# Designing an antibody Fv against metallothionein

A lysine on a strand of the target, metallothionein, stood out at this site, ringed by side chains from both chains of the starting Fv. Nearby, a target phenylalanine and methionine offered a hydrophobic patch. Every structure and binding outcome below came from a computational prediction, with nothing measured.

Target: MEIKLESIITCPNCGHKKEEIMPTNACQYFYECEKCKTMLKPLEGDCCVYCSYGSVKCPPIQEGAKCC

Starting Fv: VH: QVQLLESGGKLVKPGGSLRLSCAASGFTFSDNQMIWIRQAPGKGLEWISYIIPSKDEAIYADSLMGRFTISRDNAKNSLYLQMNSLRTEDTAVYYCAREKLLNGRDLSELTDRIHWGQGTLVTVSS VL: DIVMTQSPLSLPVTPGEPASISCRSSQSLEKPNVIISLEWYLQKPGQSPQLLIYLVSNRASGVPDRFSGSGSGTDFTLKISRVEAEDAGVYYCMQILDGPYTFGGGTKVEIK

This is the structural model for those sequences.
């Protein structure tokens, strides 16, 4: 199983993109956009911001966990 | 420990220019959002600008009308504010601040959100 | 810019009594899938501001539990359940909905 740690998160408010290195053993619930400062939480049905706004799912979800 | 020390504040005549500096230590300078905030004597707080860490891009308050430029030198752990066409209403204590962007699992780890410097006084008077 | 209006402008308080400070935004701070980022600061005489409350209602580390924040939409409140002498100073609210930051005009709390 290949686990990807790099994700490009895209702010839904301003479109700003940032490459992030995701934590391997925890989902991230809140994320502050460095450009517009919007404090994001996951979309309904997602348990982490990387699953909602990132280019890849967070590592726990990649490994088959339901939620962190 | 986080330390921020502003310098360069002095008396300047209207229409003049001035550059403020903020020396930083105790954190990874390039990874943090650096901010200028000012406070006119006897008045409230006013945000001026911040630098976006990953892009080295600046965001400014509209009230500055393009007269101020924020910049930084990551090799020197220093933040700068270049102020041009100064007016009497620019008289204020200018604060440097470091803000840690919030990214995490829960809110219990937000004890190190923001650190303010001591401020440097700029007086614009004829 | 979002204008933040604080009331009262001055608040004399007897030690041990409650205090309440209001902050109202010129437009709703609500957005889908966004946590409202409204902060409260205290600036004691001769000092730089210090963070008390972030994200509307969360106390910063080291802030006593007599401080509490609440609100939604356009109306936000900071409450001090029992004011102490060390609480004197100027309180500011600040919004960070959609940079730029904007501060309220301040509420001066004085101990009678």
């Amino acid at each position: 199983m290949e686990i990807k740690l790099e994700s490009i998160i895209t702010c839904p408010n301003c479109g700003h993109k940032k490459e992030e290195i995701m934590p391997t053993n925890a989902c991230q619930y809140f994320y502050e956009c460095e450009k517009c400062k919007t404090m994001l939480k996951p979309l309904e049905g997602d348990c982490c911001v990387y699953c909602s706004y990132g280019s890849v799912k967070c590592p726990p979800i990649q490994e088959g966990a339901k939620c962190c | 420990q986080v330390q921020l020390l502003e310098s360069g504040g002095k008396l300047v005549k209207p229409g003049g220019s001035l550059r403020l500096s903020c020396a930083a230590s105790g954190f990874t300078f390039s990874d943090n959002q650096m901010i200028w905030i000012r406070q006119a004597p006897g008045k409230g707080l006013e945000w001026i600008s911040y630098i976006i860490p990953s892009k080295d891009e600046a965001i400014y308050a509209d009230s500055l009308m393009g007269r101020f430029t924020i910049s930084r030198d990551n090799a020197k752990n220093s933040l700068y504010l270049q102020m041009n066409s100064l007016r009497t209403e620019d008289t204020a204590v200018y604060y440097c601040a470091r803000e840690k962007l919030l990214n995490g699992r829960d809110l219990s780890e937000l004890t190190d959100r923001i650190h303010w410097g001591q401020g440097t006084l700029v007086t614009v008077s004829s | 810019d979002i204008v933040m209006t604080q009331s009262p402008l001055s608040l004399p308080v007897t030690p041990g009594e409650p205090a309440s400070i209001s902050c109202r935004s010129s437009q709703s701070l609500e957005k889908p899938n966004v946590i409202i980022s409204l902060e409260w600061y205290l600036q004691k005489p001769g000092q730089s501001p210090q963070l008390l409350i972030y994200l509307v209602s969360n106390r910063a580390s080291g802030v006593p539990d007599r401080f509490s924040g609440s609100g939604s939409g356009t109306d936000f409140t900071l409450k001090i359940s029992r004011v102490e002498a060390e609480d004197a100073g100027v309180y500011y609210c600040m919004q960070i909905l959609d940079g730029p930051y904007t501060f309220g005009g301040g509420t001066k709390v004085e101990i009678k």

Numbering is sequential along each chain. Binder residues carry VH or VL, and residues without a chain label belong to the target. Each variant was compared with the template, meaning the best design up to that point.

## CDR-H3 and CDR-L1 around Phe30

The first variant was VH Glu57Tyr/Gly104Met/Arg105Thr. VH Glu57 had a salt bridge to Lys35, VH Gly104 made backbone hydrogen bonds to Gln28, Tyr29 and Phe30, and VH Arg105 skimmed that loop. The change seemed to hurt predicted binding. The tyrosine merely rested against Lys35, the methionine kept only the Phe30 bond, and the threonine met Ala26 and Cys27. The lost polar contacts may have outweighed the new packing.

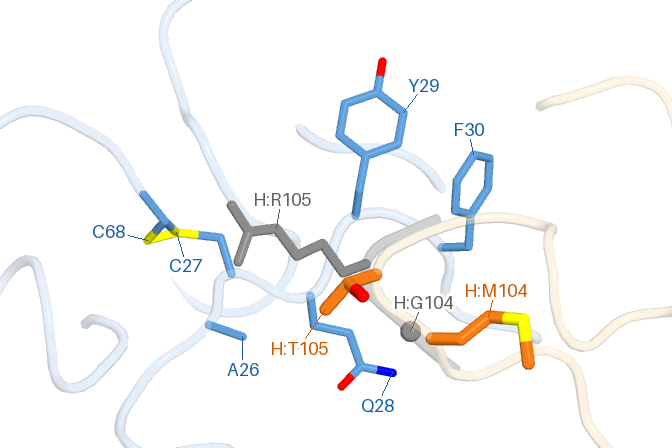
VH Arg105Thr/Gly104Met beside target Ala26 to Phe30, with old side chains in gray, new ones in orange and target residues in blue. Dashes in these pictures mark polar contacts in a single prediction; only those that persist from model to model count as bonds in the text.

VL Ile35Gln replaced a residue that lay against Met39 and Lys41 and paired backbones with Met39. In silico, it left affinity about the same. Glutamine lost Lys41 but kept both Met39 contacts, which perhaps mattered more.

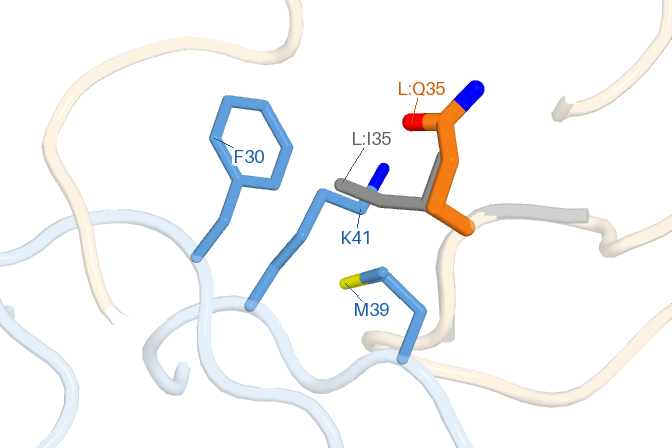
VL Ile35Gln with target Phe30, Met39 and Lys41.

VH Leu102His altered a residue that packed against Phe30 and Met39 while its backbone bonded to Glu32. The edit was predicted to be binding-neutral. Histidine kept only the backbone pairing with Glu32, so leucine's packing had apparently been worth little.

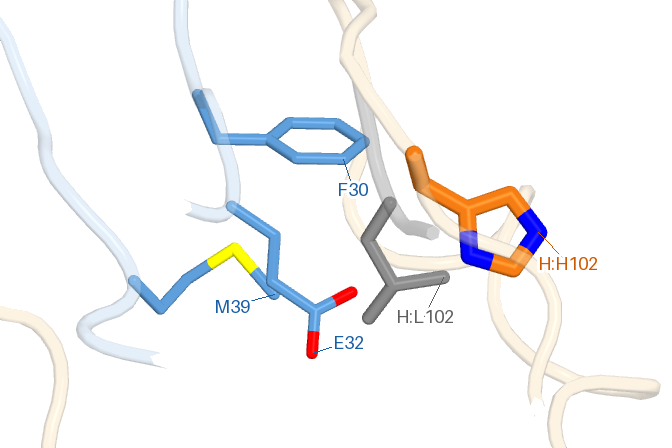
VH Leu102His with target Phe30, Glu32 and Met39.

VH Leu102Val put a smaller, beta-branched side chain on the same patch. Grafting it onto the template improved the modelled grip, and it was kept. Valine retained all of leucine's contacts, and VH Asn103 gained hydrogen bonds to Gln28, although the Lys35 salt bridge dropped out. Valine favors extended backbones, which may have suited the pairing with Glu32.

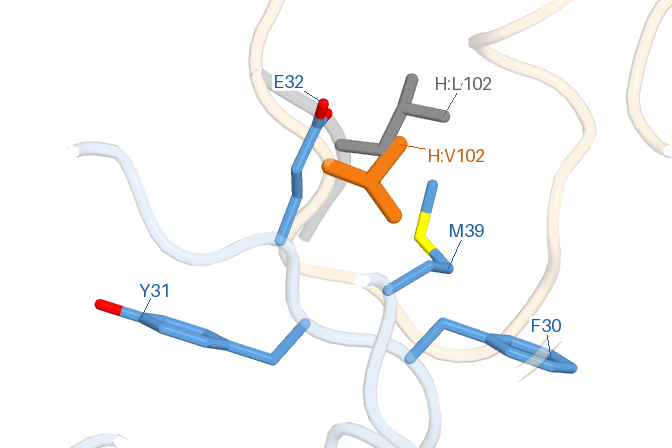
VH Leu102Val with target Phe30, Tyr31, Glu32 and Met39.

Next came VH Pro53Arg/Leu107Ile with VL Ile35Leu. The old residues touched, respectively, Glu34, Phe30, and the Phe30, Met39 and Lys41 cluster. This change seemed to hurt predicted binding badly. The arginine formed salt bridges to Glu20 and Glu34 but sat near the like-charged Lys18, the isoleucine held Phe30, and the leucine lost Lys41. Repulsion or the loss of proline's rigidity could have contributed, but no edit was tested alone.

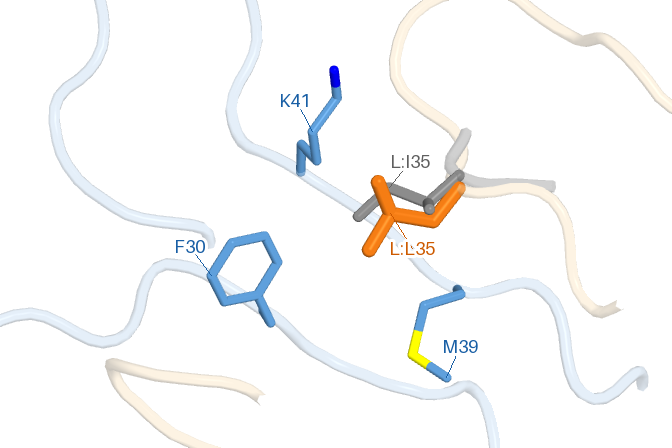
VL Ile35Leu with target Phe30, Met39 and Lys41.

VH Gln33Thr/Gly104Val was combined with VL Ile35Val. VH Gln33 bonded to Lys37 and the Glu34 backbone, VH Gly104 paired with Tyr29 and Phe30, and VL Ile35 covered Phe30, Met39 and Lys41. In silico, the set raised affinity, and it became the template. The threonine still held Lys37, both valines preserved the earlier contacts, and VH Val104 added packing on Phe30. The Lys35 salt bridge also returned. Compact side chains plausibly fitted well, though the credit belonged to the set.

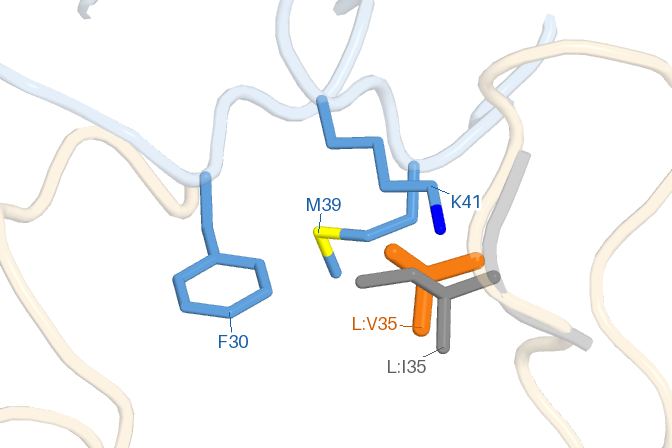
VL Ile35Val with target Phe30, Met39 and Lys41.

## The Glu32 strand and its surroundings

In VH Leu101Phe/Arg105Phe with VL Leu97Ser, the outgoing VH Leu101 lay on Glu32 and Glu34. VH Arg105 grazed the Ala26 to Phe30 loop, and VL Leu97 brushed Cys36 and Thr38. The combination was a predicted loss for binding. VH Phe101 contacted Tyr31 instead, VH Phe105 met Ala26, and the serine's backbone bonded to Thr38. VH Val102 lost a hydrogen bond to Glu32, suggesting that the rings unsettled CDR-H3.

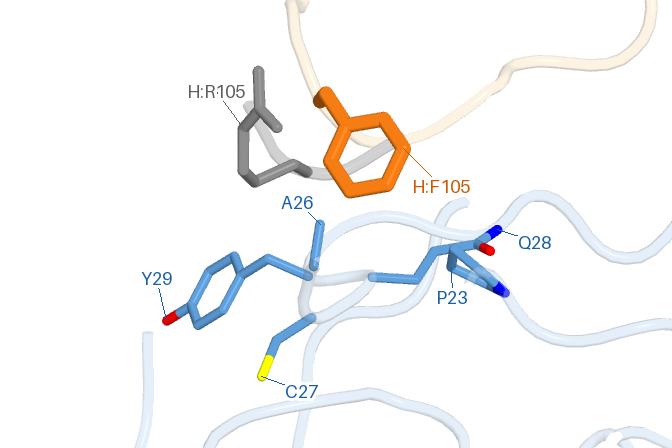
VH Arg105Phe with target Pro23 and Ala26 to Tyr29.

VH Val102Lys/Val104Ser with VL Asp98His replaced two valines that packed on Phe30, plus an aspartate at the fringe of Asn13. Grafting these onto the template greatly loosened its modelled grip. The lysine kept only its backbone pairing with Glu32, the serine made only backbone bonds, and the histidine stayed peripheral. Stripping hydrophobic cover from Phe30 at both positions was a plausible cause.

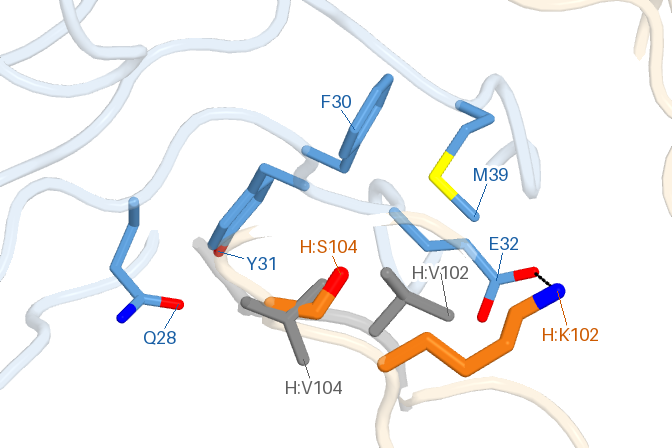
VH Val102Lys/Val104Ser with target Gln28, Phe30, Glu32 and Met39.

VH Glu99Asp shortened an acid that formed a salt bridge with Lys37 while sitting close to Glu32. The change seemed to hurt in the model. Aspartate lost the bridge yet remained near Glu32, so it probably paid for the repulsion without earning the attraction.

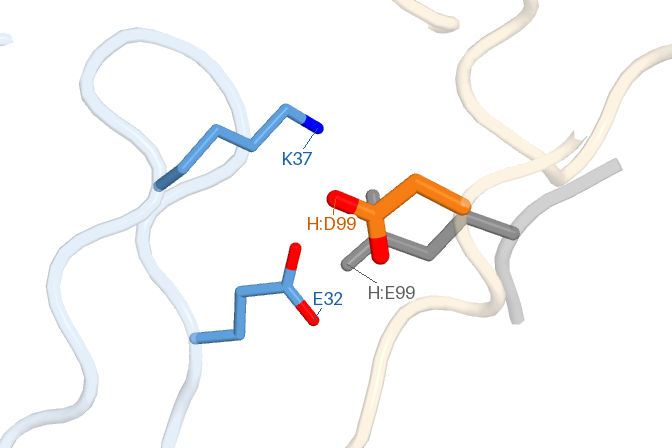
VH Glu99Asp with target Glu32 and Lys37.

Another variant joined VH Ile52Asn/Val104Ala to VL Lys31Arg. The isoleucine touched Glu34 and Lys35, the valine touched Phe30, and the lysine bonded to Asn13. In silico, affinity hardly moved. The asparagine kept only Glu34, the alanine kept only its backbone pairing, and the arginine lost the Asn13 bond. Those side-chain contacts looked dispensable, unless opposing effects cancelled.

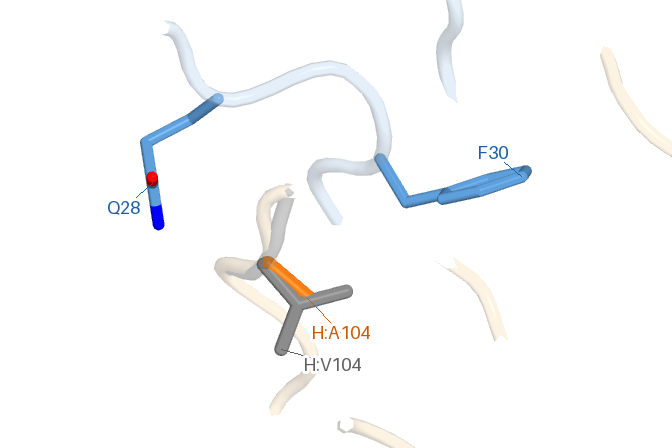
VH Val104Ala with target Gln28 and Phe30.

## The VL loops and the Lys37 region

VL Ser37Ile enlarged a residue that had no consistent contact with the target. It was a computed loss for binding. Isoleucine reached Met39, but VH Val102 came off Phe30 and VH Leu101 came off Glu32. The added bulk may have crowded CDR-H3.

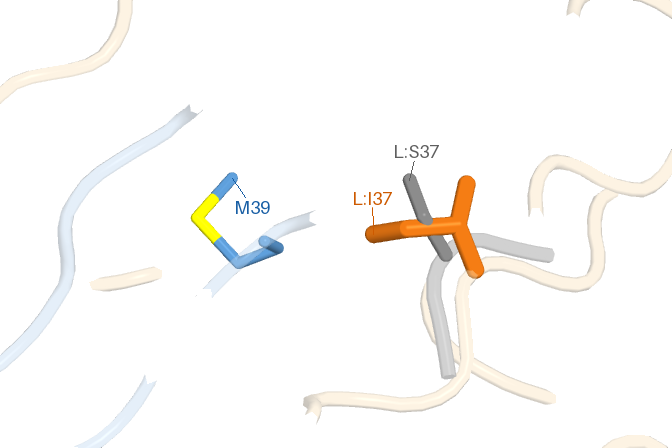
VL Ser37Ile with target Met39.

VH Val104Leu came with VL Ile96Val/Tyr101Asn. The VH valine rested on Phe30, and both VL residues leaned on Lys37. Grafting the set onto the template sharply weakened its predicted grip. The leucine packed on Met39 instead and lost the backbone bond to Tyr29, while both smaller VL residues scarcely reached Lys37. A disturbed CDR-H3 and an uncovered lysine could each have contributed.

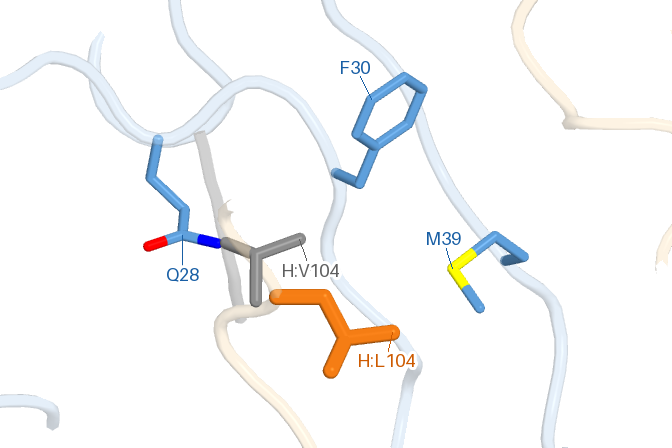
VH Val104Leu with target Gln28, Phe30 and Met39.

VL Asp98Asn removed the charge from a residue that only grazed Asn13. The change seemed to hurt computed binding. Asparagine grazed Asn13 just as lightly, and the contacts offered no explanation.

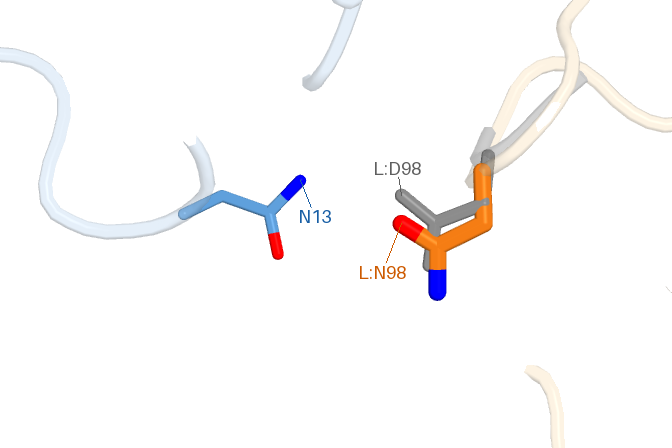
VL Asp98Asn with target Asn13.

VL Pro100Gln replaced a proline that sat against Lys37. In silico, it raised affinity, and it was carried forward. Glutamine made no lasting target contact and VL Tyr101 left Lys37, but VL Gly99 gained a backbone hydrogen bond to Cys36. Removing proline's constraint probably let CDR-L3 make that pairing.

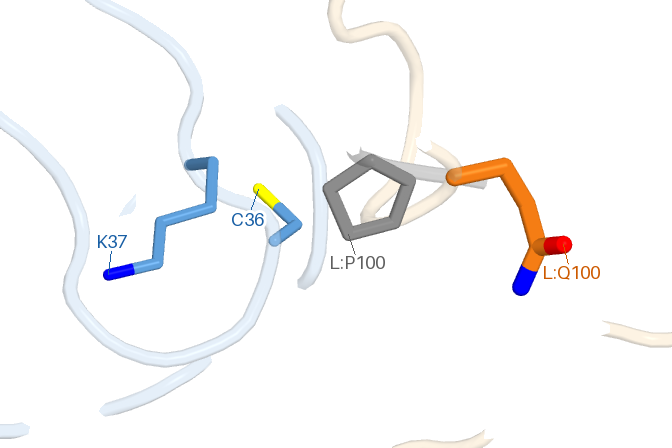
VL Pro100Gln with target Cys36 and Lys37.

VH Thr33Asp put an acid in place of a threonine that hydrogen-bonded to Lys37. The edit was binding-neutral in the prediction. Aspartate formed a salt bridge with Lys37 but lay close to Glu34, so attraction and repulsion may have balanced.

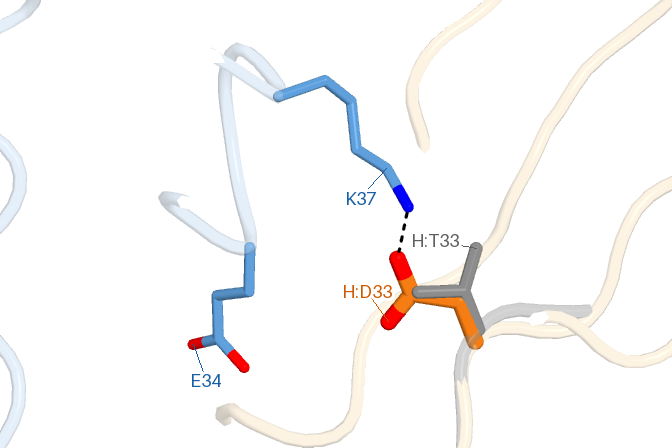
VH Thr33Asp with target Glu34 and Lys37.

## The VH loops along Ala26 to Lys35

In VH Ile52Phe/Val102Leu/Arg113Phe, the old isoleucine touched Glu34 and Lys35, the valine touched Phe30, Glu32 and Met39, and the arginine had a salt bridge to Glu32. Grafting these onto the template loosened its modelled grip. VH Phe52 kept both contacts, the leucine packed only on Met39, and VH Phe113 had no stable contact. Losing the Glu32 bridge, along with the one from VH Glu57 to Lys35, likely added to the cost of undoing the valine.

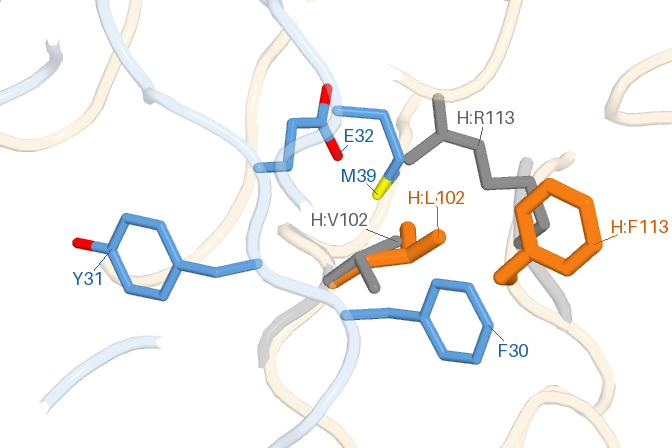
VH Val102Leu/Arg113Phe with target Phe30, Tyr31, Glu32 and Met39.

VH Arg105Leu changed a residue whose backbone now bonded to Gln28. It was a large predicted loss for binding. Leucine lost that bond and settled on Ala26, as threonine and phenylalanine had in earlier losing variants. Packing there may have pulled the loop out of place, though the contacts hardly explained so large a drop.

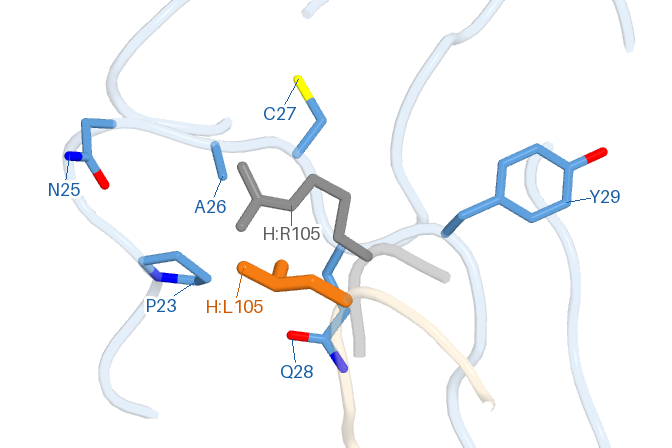
VH Arg105Leu with target Pro23 and Asn25 to Tyr29.

## What this target wants from a binder

The best design carried VH Gln33Thr/Leu102Val/Gly104Val and VL Ile35Val/Pro100Gln. It was predicted to bind far better than the start, with a confidently modelled interface.

Final Fv: VH: QVQLLESGGKLVKPGGSLRLSCAASGFTFSDNTMIWIRQAPGKGLEWISYIIPSKDEAIYADSLMGRFTISRDNAKNSLYLQMNSLRTEDTAVYYCAREKLVNVRDLSELTDRIHWGQGTLVTVSS VL: DIVMTQSPLSLPVTPGEPASISCRSSQSLEKPNVVISLEWYLQKPGQSPQLLIYLVSNRASGVPDRFSGSGSGTDFTLKISRVEAEDAGVYYCMQILDGQYTFGGGTKVEIK

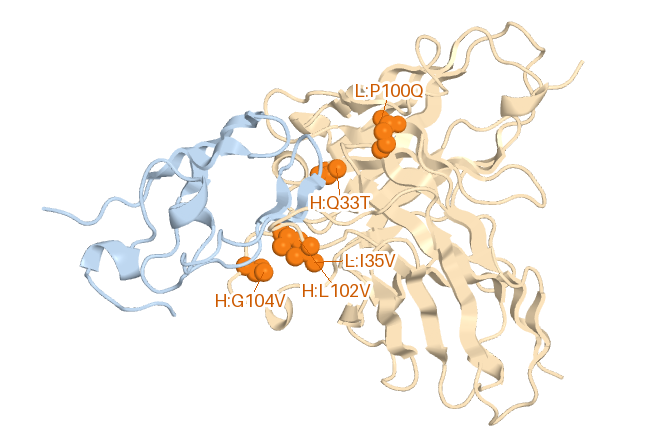
The final complex, with the target in pale blue, the binder in pale orange and side chains that differ from the start as orange spheres.

The predictions favored backbone pairing at VH 102 with Glu32, VH 104 with Tyr29 and Phe30, VL 33 with Lys41, VL 35 with Met39, and VL 99 with Cys36. Over Phe30 and Met39 they favored compact hydrophobic side chains, most clearly valine at VH 102. Valines at VH 104 and VL 35 succeeded only as part of a set.

Around Lys37, the models preferred the reach of VH Glu99 and accepted threonine or aspartate at VH 33. They also favored glutamine over proline at VL 100, and keeping VH Arg105 and VL Asp98. The case for VH Arg113 opposite Glu32, and for VL Ile96 beside Lys37, rested on combined edits.

The predictions argued against extra bulk at VL 37, a shorter acid at VH 99 and trading VH Arg105 for packing on Ala26. Less certainly, they disfavored long side chains at VH 104 and uncovering Phe30 at VH 102 and VH 104 together.